A proline in an exposed loop was the landmark of this site, touched by two of the binder's loops and accompanied by a neighbouring helical surface. The target was a bacterial protein of the nuclear transport factor 2 family, possibly one domain of it, and the binder was a 112-residue nanobody. All structures and binding outcomes here were computed, and none was measured.

Target sequence: MYANEELLYYLLPLNTNQAVIEQLYACFSRKDYQGMSACYHPDAEFSDGVLAVKGKQIAAMWHLLCESANDLSVECYLWNADGVQGSADWEATYTFSPTGRKVHNLFHARFDFSEGKIIRHRENFHFWRWAGMALGTTGLLLGWTPFIRNQVRKTAVANLREFADKHPQYTALFT

Starting nanobody: EVQLVESGGGLVQAGGSLRLSCVASGIIRGLISMAWYRQPPGNERDWVATILPELTLYADSVKGRFTVSRDNAKNTLYLQMNSLEPEDTATYYCWDSIRRIWGQGTLVTVSS

Predicted structure:
């Protein structure tokens, strides 16, 4: 009795947290940005080395990303979680519109959970590999440099701020 | 509403030069990520050049001959085209990748 109840207590957050990861990428795969934002704790933080956003800014980011490429394809092929942490391996294929180049990016996500919601989300990907696909020869030769990463970051931040300006529900989040 | 209008196209002899302009209206935060594309007669639209905050990128076919630049005080993107070849004949389009808006294009014809 005690062992079963204590095991269920520790297993319940695990099952819920794995389901949250599954739901996040299922929503992303169908471009359901509202379903994605529902996976997050209100005080959540997200970063991927290019963008760093928090709270409702995360909703704005996913909304933008879901609308950024008509040919976006998302697949999560490995995920795992316990009562406090989780991880996922997933991929995206899309056209990078600044250069018209096709990108196939590979991500490793790390999650922290609070109350069955994502409270911290860190994305890692091989930036130099991505830069070679997205930026061509310049990315192949220089994509390892902080200069190239900073150019991409500045562009991504500008894109998100412009998007937020056009959407009243987000405008105050970035001023 | 953001609109892009290209100008400066025309007929030019091979080896010649031409400067295209793309004027943006309705821009609040300036021109940040902009590109030139071209559509040769009977062909698909091809990427030519991109300008990011402090970086320019070029298709291999135009490197060393074309230069992209911008003047954010005038909200204008430029394409300086030197050493033009008949294969450069196309309608040239301005693209704002942040706002996802195309211009209407300007025709460039390079004669032998």
């Amino acid at each position: 009795m005690y062992a079963n109840e204590e095991l269920l207590y520790y297993l319940l957050p695990l099952n819920t947290n794995q389901a949250v990861i599954e739901q996040l990428y299922a929503c992303f795969s169908r471009k359901d940005y509202q379903g994605m934002s529902a996976c997050y704790h209100p005080d959540a933080e997200f970063s991927d080395g290019v963008l760093a956003v928090k709270g409702k800014q995360i909703a704005a980011m996913w909304h933008l990303l879901c609308e950024s490429a008509n040919d976006l394809s998302v697949e999560c092929y490995l995920w795992n979680a316990d009562g406090v942490q989780g991880s996922a391996d997933w991929e995206a294929t899309y056209t990078f519109s600044p250069t018209g180049r096709k990108v196939h990016n590979l991500f490793h996500a790390r999650f922290d959970f609070s109350e069955g919601k994502i409270i911290r989300h860190r994305e890692n990907f091989h930036f130099w590999r991505w830069a070679g696909m997205a930026l061509g020869t310049t990315g192949l030769l220089l994509g390892w440099t902080p200069f190239i990463r900073n150019q991409v970051r500045k562009t991504a931040v500008a894109n998100l701020r412009e998007f937020a300006d056009k959407h009243p529900q987000y405008t105050a989040l970035f001023t | 509403e953001v609109q892009l209008v290209e100008s400066g196209g025309g007929l030019v002899q091979a080896g010649g030069s031409l400067r295209l302009s793309c004027v943006a209206s309705g821009i609040i935060r300036g021109l940040i990520s902009m590109a030139w594309y071209r559509q040769p007669p009977g062909n698909e639209r091809d990427w030519v050049a991109t300008i990011l905050p402090e970086l320019t990128l070029y298709a291999d076919s135009v490197k060393g001959r074309f230069t992209v630049s911008r003047d954010n005080a005038k909200n204008t993107l430029y394409l300086q085209m030197n050493s033009l070849e008949p294969e450069d004949t196309a309608t040239y389009y301005c693209w704002d990748s942040i706002r996802r808006i195309w211009g209407q294009g300007t025709l460039v014809t390079v004669s032998s």

Residues are numbered sequentially along each chain, with no antibody numbering scheme. The proline was target P98, and binder Y37, T50 and W95 hydrogen-bonded to the backbone of its loop and the adjoining strand. CDR2 also lay along the helical surface around target Q151, while CDR1 and CDR3 reached the stretch from target A158 to D165. Each trial made one swap in the nanobody and was compared with the parent, the best design up to that point.

## Trial 1: I32V

I32V, in CDR1, scored below the parent. The isoleucine had rested against target A158, and valine kept that contact with one carbon fewer. Alanine offers only a methyl group, so the longer side chain probably covered it more snugly. The starting design remained the parent.

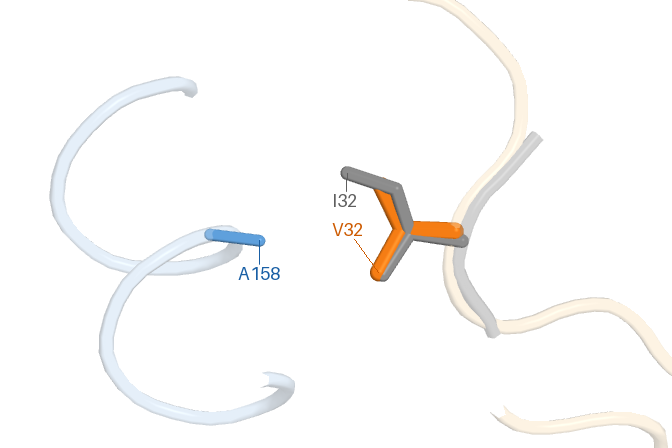
Binder swap I32V beside target A158, with the old side chain in gray, the new one in orange and target residues in blue. Dashes in these pictures mark polar contacts in a single prediction; the text counts only contacts that most of the models share.

## Trial 2: R99F

In CDR3, R99F was predicted to be damaging. The arginine had lain against target E162 and formed a salt bridge with it. Phenylalanine touched target E162 and K166 but had no charge with which to pair. Binder R29 gained a salt bridge to E162, which apparently did not make up the loss, and the swap was dropped.

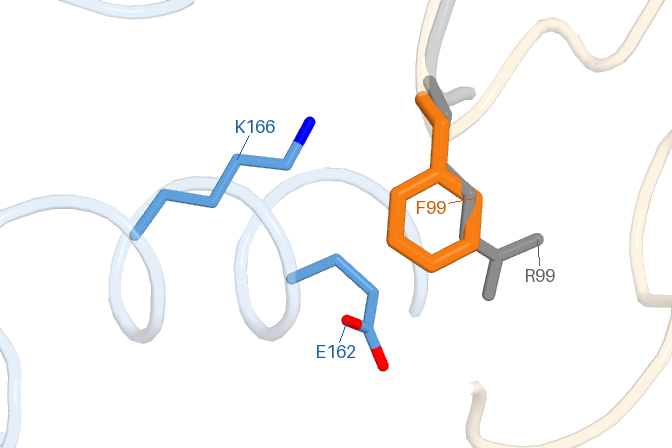
Binder swap R99F with target E162 and K166.

## Trial 3: R99W

R99W scored far below the parent and was discarded. Tryptophan put a large, neutral ring system where arginine had paired with target E162. The variant could not be placed reliably on the target, so its contacts were unknown. Lost charge and added bulk were both plausible causes.

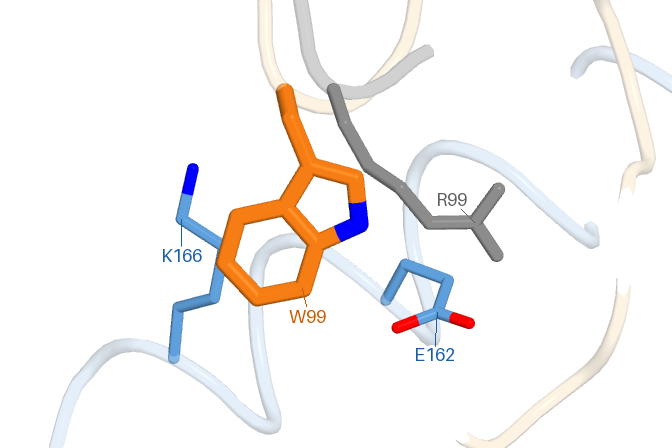
Binder swap R99W with target E162 and K166.

## Trial 4: R29N

The CDR1 swap R29N was predicted to be damaging. The arginine had formed a salt bridge with target D165 while lying against target R161, a like charge. Asparagine would relieve that repulsion but also give up the ion pair. The resulting binding mode was uncertain, so it could only be inferred that the arginine offered more than it cost. R29 stayed.

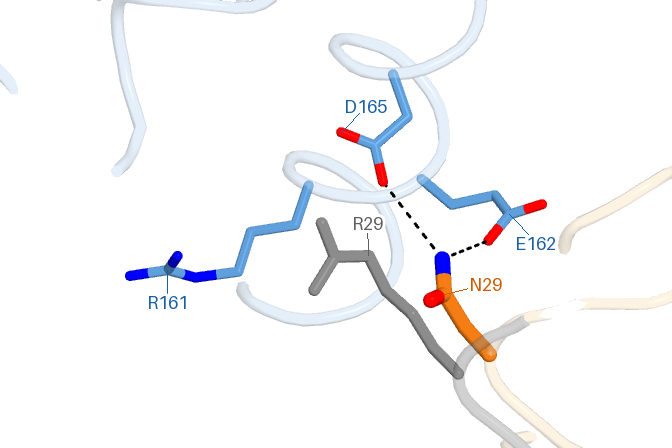
Binder swap R29N near target R161, E162 and D165.

## Trial 5: L52Y

L52Y, in CDR2, fell far below the parent in score. The leucine had only grazed target Q151 and T155, which might suggest room for something larger. With tyrosine, however, no dependable arrangement of the complex emerged. The ring may have crowded the interface or disturbed the loop, and leucine was retained.

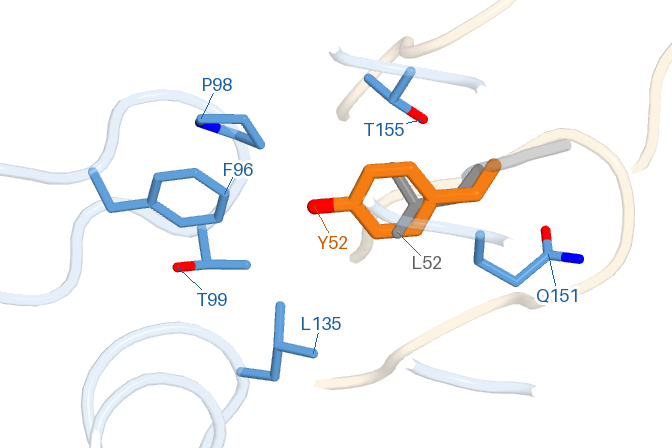
Binder swap L52Y among target F96, P98, T99, L135, Q151 and T155.

## Trial 6: R99K

R99K was predicted to be highly damaging and was set aside. Lysine preserved the positive charge that had faced target E162, yet the modelled binding mode became uncertain. Charge alone therefore seemed insufficient. Arginine reaches farther, and its flat guanidinium group can meet a carboxylate with two hydrogen bonds, a geometry that lysine cannot copy.

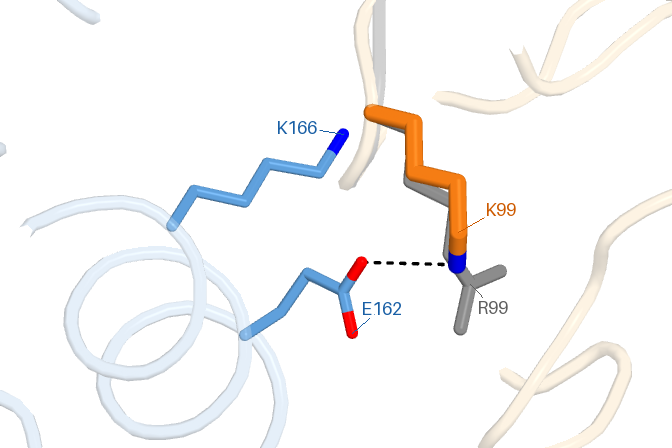
Binder swap R99K with target E162 and K166.

## Trial 7: R100K

R100K, in CDR3, scored above the parent. The arginine had leaned on target S68 and hydrogen-bonded to its backbone. Lysine kept the hydrogen bond without the close packing, and elsewhere binder R29 added a salt bridge to target E162.

A backbone carbonyl can be satisfied by a single donor, so the slimmer lysine may have done the same job while letting the nanobody settle better. The same exchange had gone the other way one position earlier, where the partner was a carboxylate. The R100K design became the parent.

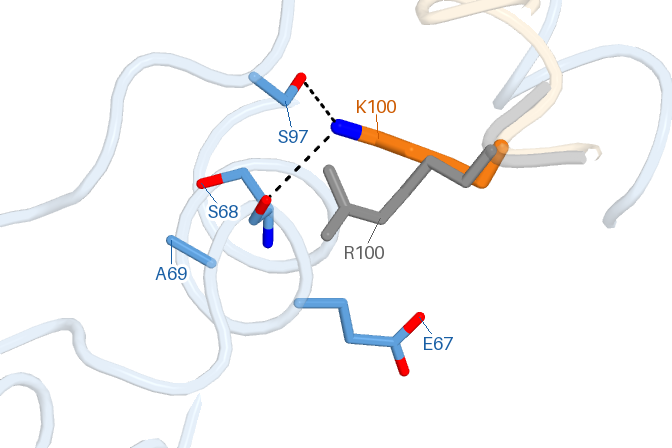
Binder swap R100K near target E67, S68, A69 and S97.

## Trial 8: R99E

Reversing a charge with R99E gave a score far below the new parent. The arginine's salt bridge to target E162 was no longer possible, and a glutamate in the same place would face another acid. Repulsion was a reasonable inference, although the complex was too uncertain to show it. The parent was unchanged.

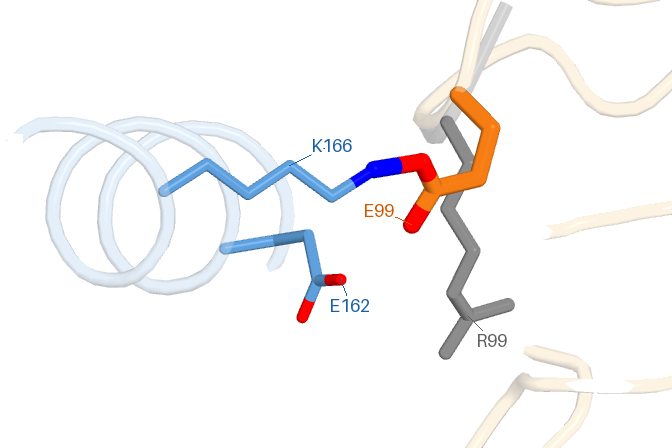
Binder swap R99E with target E162 and K166.

## Trial 9: L55Q

L55Q, in CDR2, was predicted to be damaging. The leucine had nestled against target F147, I148 and Q151, and glutamine touched the same residues. It brought a polar amide to a largely hydrophobic patch, where the cost of shedding water was probably not repaid. Neighbouring binder E54 also lost its side-chain hydrogen bond to target Q151. The swap was not kept.

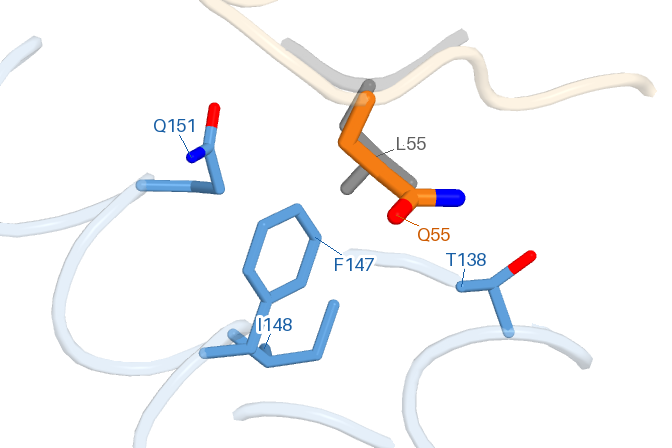
Binder swap L55Q against target T138, F147, I148 and Q151.

## Trial 10: L55F

L55F scored below the parent. Phenylalanine kept leucine's contacts with target F147 and I148, left Q151, and reached T138 and L142. Across the interface, binder K100 lost its hydrogen bond to the backbone of target S68. The larger ring may have nudged the whole nanobody, which suggested that this patch selected for shape as well as hydrophobicity. Leucine stayed.

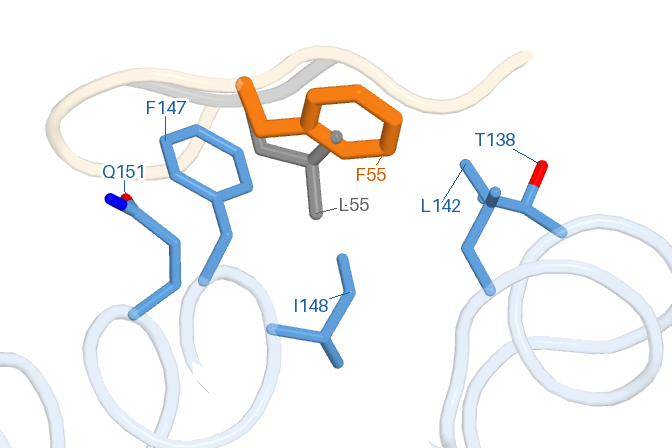
Binder swap L55F against target T138, L142, F147, I148 and Q151.

## Trial 11: R99A

The prediction for R99A was that it would be damaging, and it was not carried forward. Alanine gave up the salt bridge to target E162 and merely brushed E162 and K166. Other links went too: binder R29 to target D165, binder E54's side chain to target Q151, and binder K100 to target S68.

The arginine thus seemed to steady the whole arrangement, and every replacement had lacked its guanidinium group. The contacts did not explain why alanine and phenylalanine cost less than lysine.

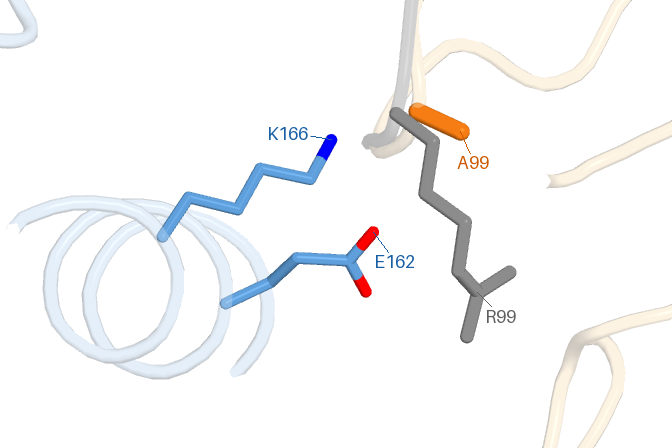
Binder swap R99A with target E162 and K166.

## Trial 12: R29Y

R29Y came out below the parent. The arginine by then formed salt bridges with both target E162 and D165. Tyrosine lay against target R161, E162 and D165 and hydrogen-bonded to D165, trading ion pairs for neutral contacts. Taken with R29N, this suggested that the two acids favored a long, positively charged partner, so R29 was kept.

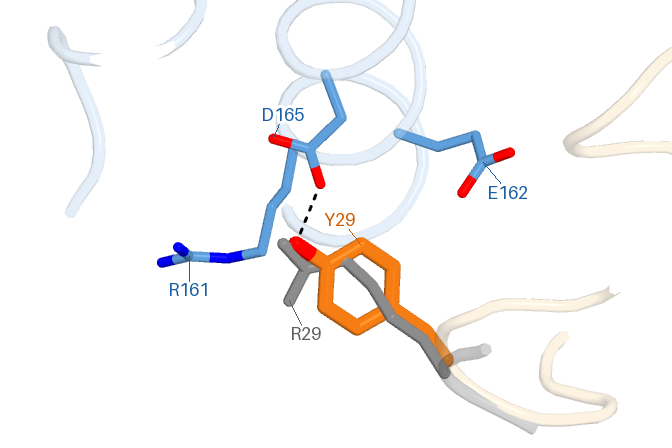
Binder swap R29Y near target R161, E162 and D165.

## Trial 13: E54L

In CDR2, E54L was predicted to be severely damaging. The glutamate had touched target F147 and Q151, hydrogen-bonded to Q151 through both backbone and side chain, and formed a salt bridge with target K154. Leucine kept only the backbone bond and the packing against Q151. A hydrophobic side chain probably suited these polar neighbours poorly, though the swap could not show which loss mattered most. Glutamate remained.

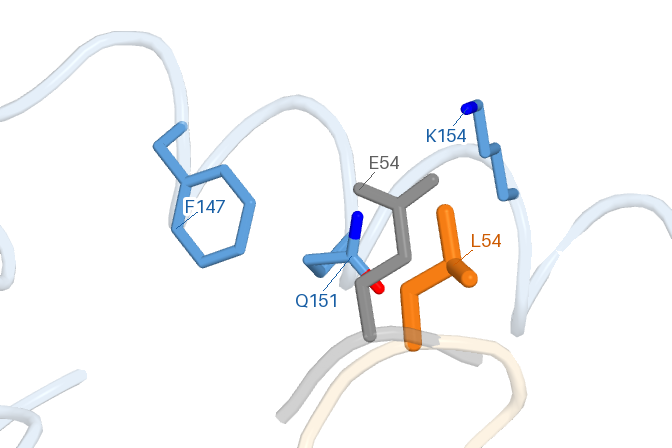
Binder swap E54L with target F147, Q151 and K154.

## Trial 14: L55K

L55K scored far below the parent and was dropped. It introduced a charge where leucine had met target F147, I148 and Q151, and the variant found no trustworthy placement. Burying an ammonium group against that patch would be costly. Alongside glutamine and phenylalanine, the result pointed to a need for a medium-sized aliphatic side chain.

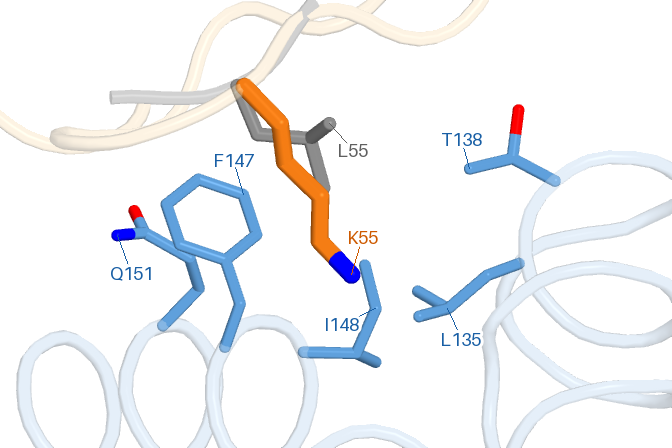
Binder swap L55K, laid onto the parent's pose, with target L135, T138, F147, I148 and Q151.

## Trial 15: L52R

L52R was predicted to be strongly damaging. Leucine's light contact with target Q151 and T155 gave way to a long, charged side chain, and the binding mode could no longer be modelled with confidence. Both arginine and tyrosine are larger and more polar than leucine, so a tight, poorly hydrated space would account for both results. The parent kept L52.

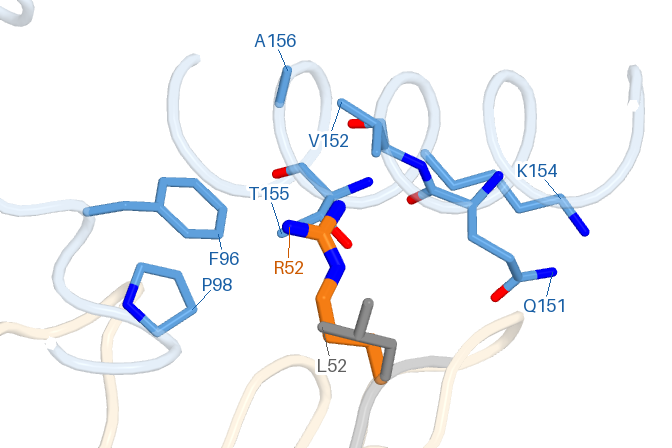
Binder swap L52R, laid onto the parent's pose, with target F96, P98, Q151, V152, K154, T155 and A156.

## Trial 16: P53A

P53A, in CDR2, was predicted to be highly advantageous. Proline had rested against target K154, whereas alanine touched both K154 and Q151. Next door, binder L52 now sat firmly against target P98 and T155. Removing the rigid ring may have let CDR2 relax into a closer fit.

Binder E54 meanwhile lost its side-chain hydrogen bond to target Q151 and its salt bridge to K154. Those links were therefore dispensable in this design, and their loss alone may not explain the large penalty of E54L. P53A was carried forward.

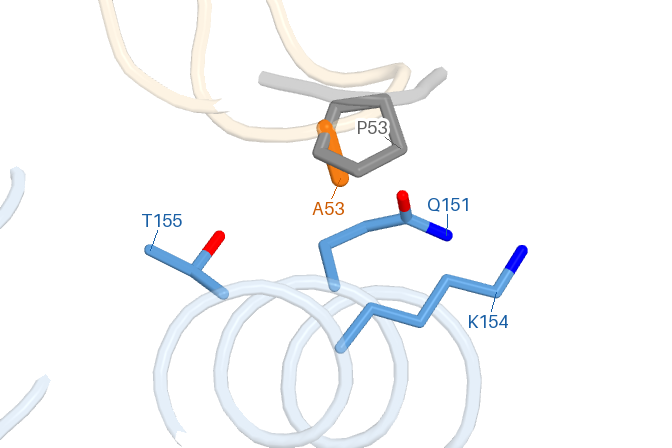
Binder swap P53A with target Q151, K154 and T155.

## What the predictions favored

The best design combined P53A and R100K. It scored far above the starting nanobody, and its interface was predicted with confidence.

Final nanobody: EVQLVESGGGLVQAGGSLRLSCVASGIIRGLISMAWYRQPPGNERDWVATILAELTLYADSVKGRFTVSRDNAKNTLYLQMNSLEPEDTATYYCWDSIRKIWGQGTLVTVSS

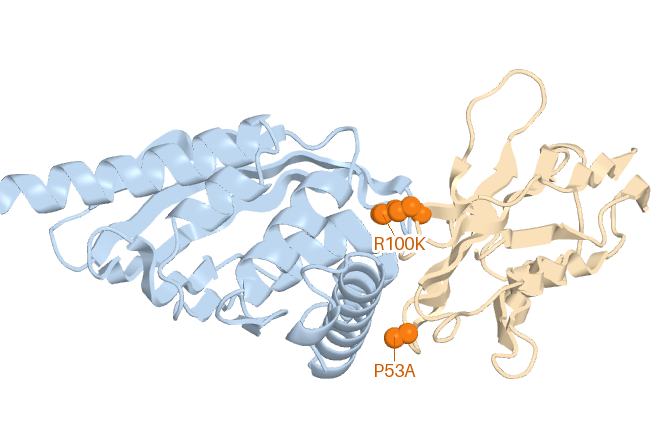
The whole final complex, with the target in pale blue, the binder in pale orange and the side chains that differ from the start as orange spheres.

Around target P98, binder Y37, W47, T50 and W95 hydrogen-bonded to the target backbone, and binder S97 touched the proline itself. Binder L57 covered target L135 and T138, and binder I98 met target A158, N159 and E162. These positions were never varied, so their preferences remained untested.

On the acidic stretch, the predictions favored arginine at binder position 99 for target E162, and at position 29 for target E162 and D165. Neutral replacements scored lower at both, as did lysine and glutamate at 99. At binder position 100, lysine was preferred as the donor to the backbone of target S68, and at position 32 isoleucine was preferred to valine against target A158.

In CDR2, the predictions favored close aliphatic packing, with leucine at 52 against target P98 and T155, alanine in place of proline at 53, and leucine at 55 against target I148 and Q151. Position 54 did better with glutamate than with leucine beside target Q151. The swaps to avoid in this loop were aromatic rings or positive charges at 52 and 55, and a polar amide at 55.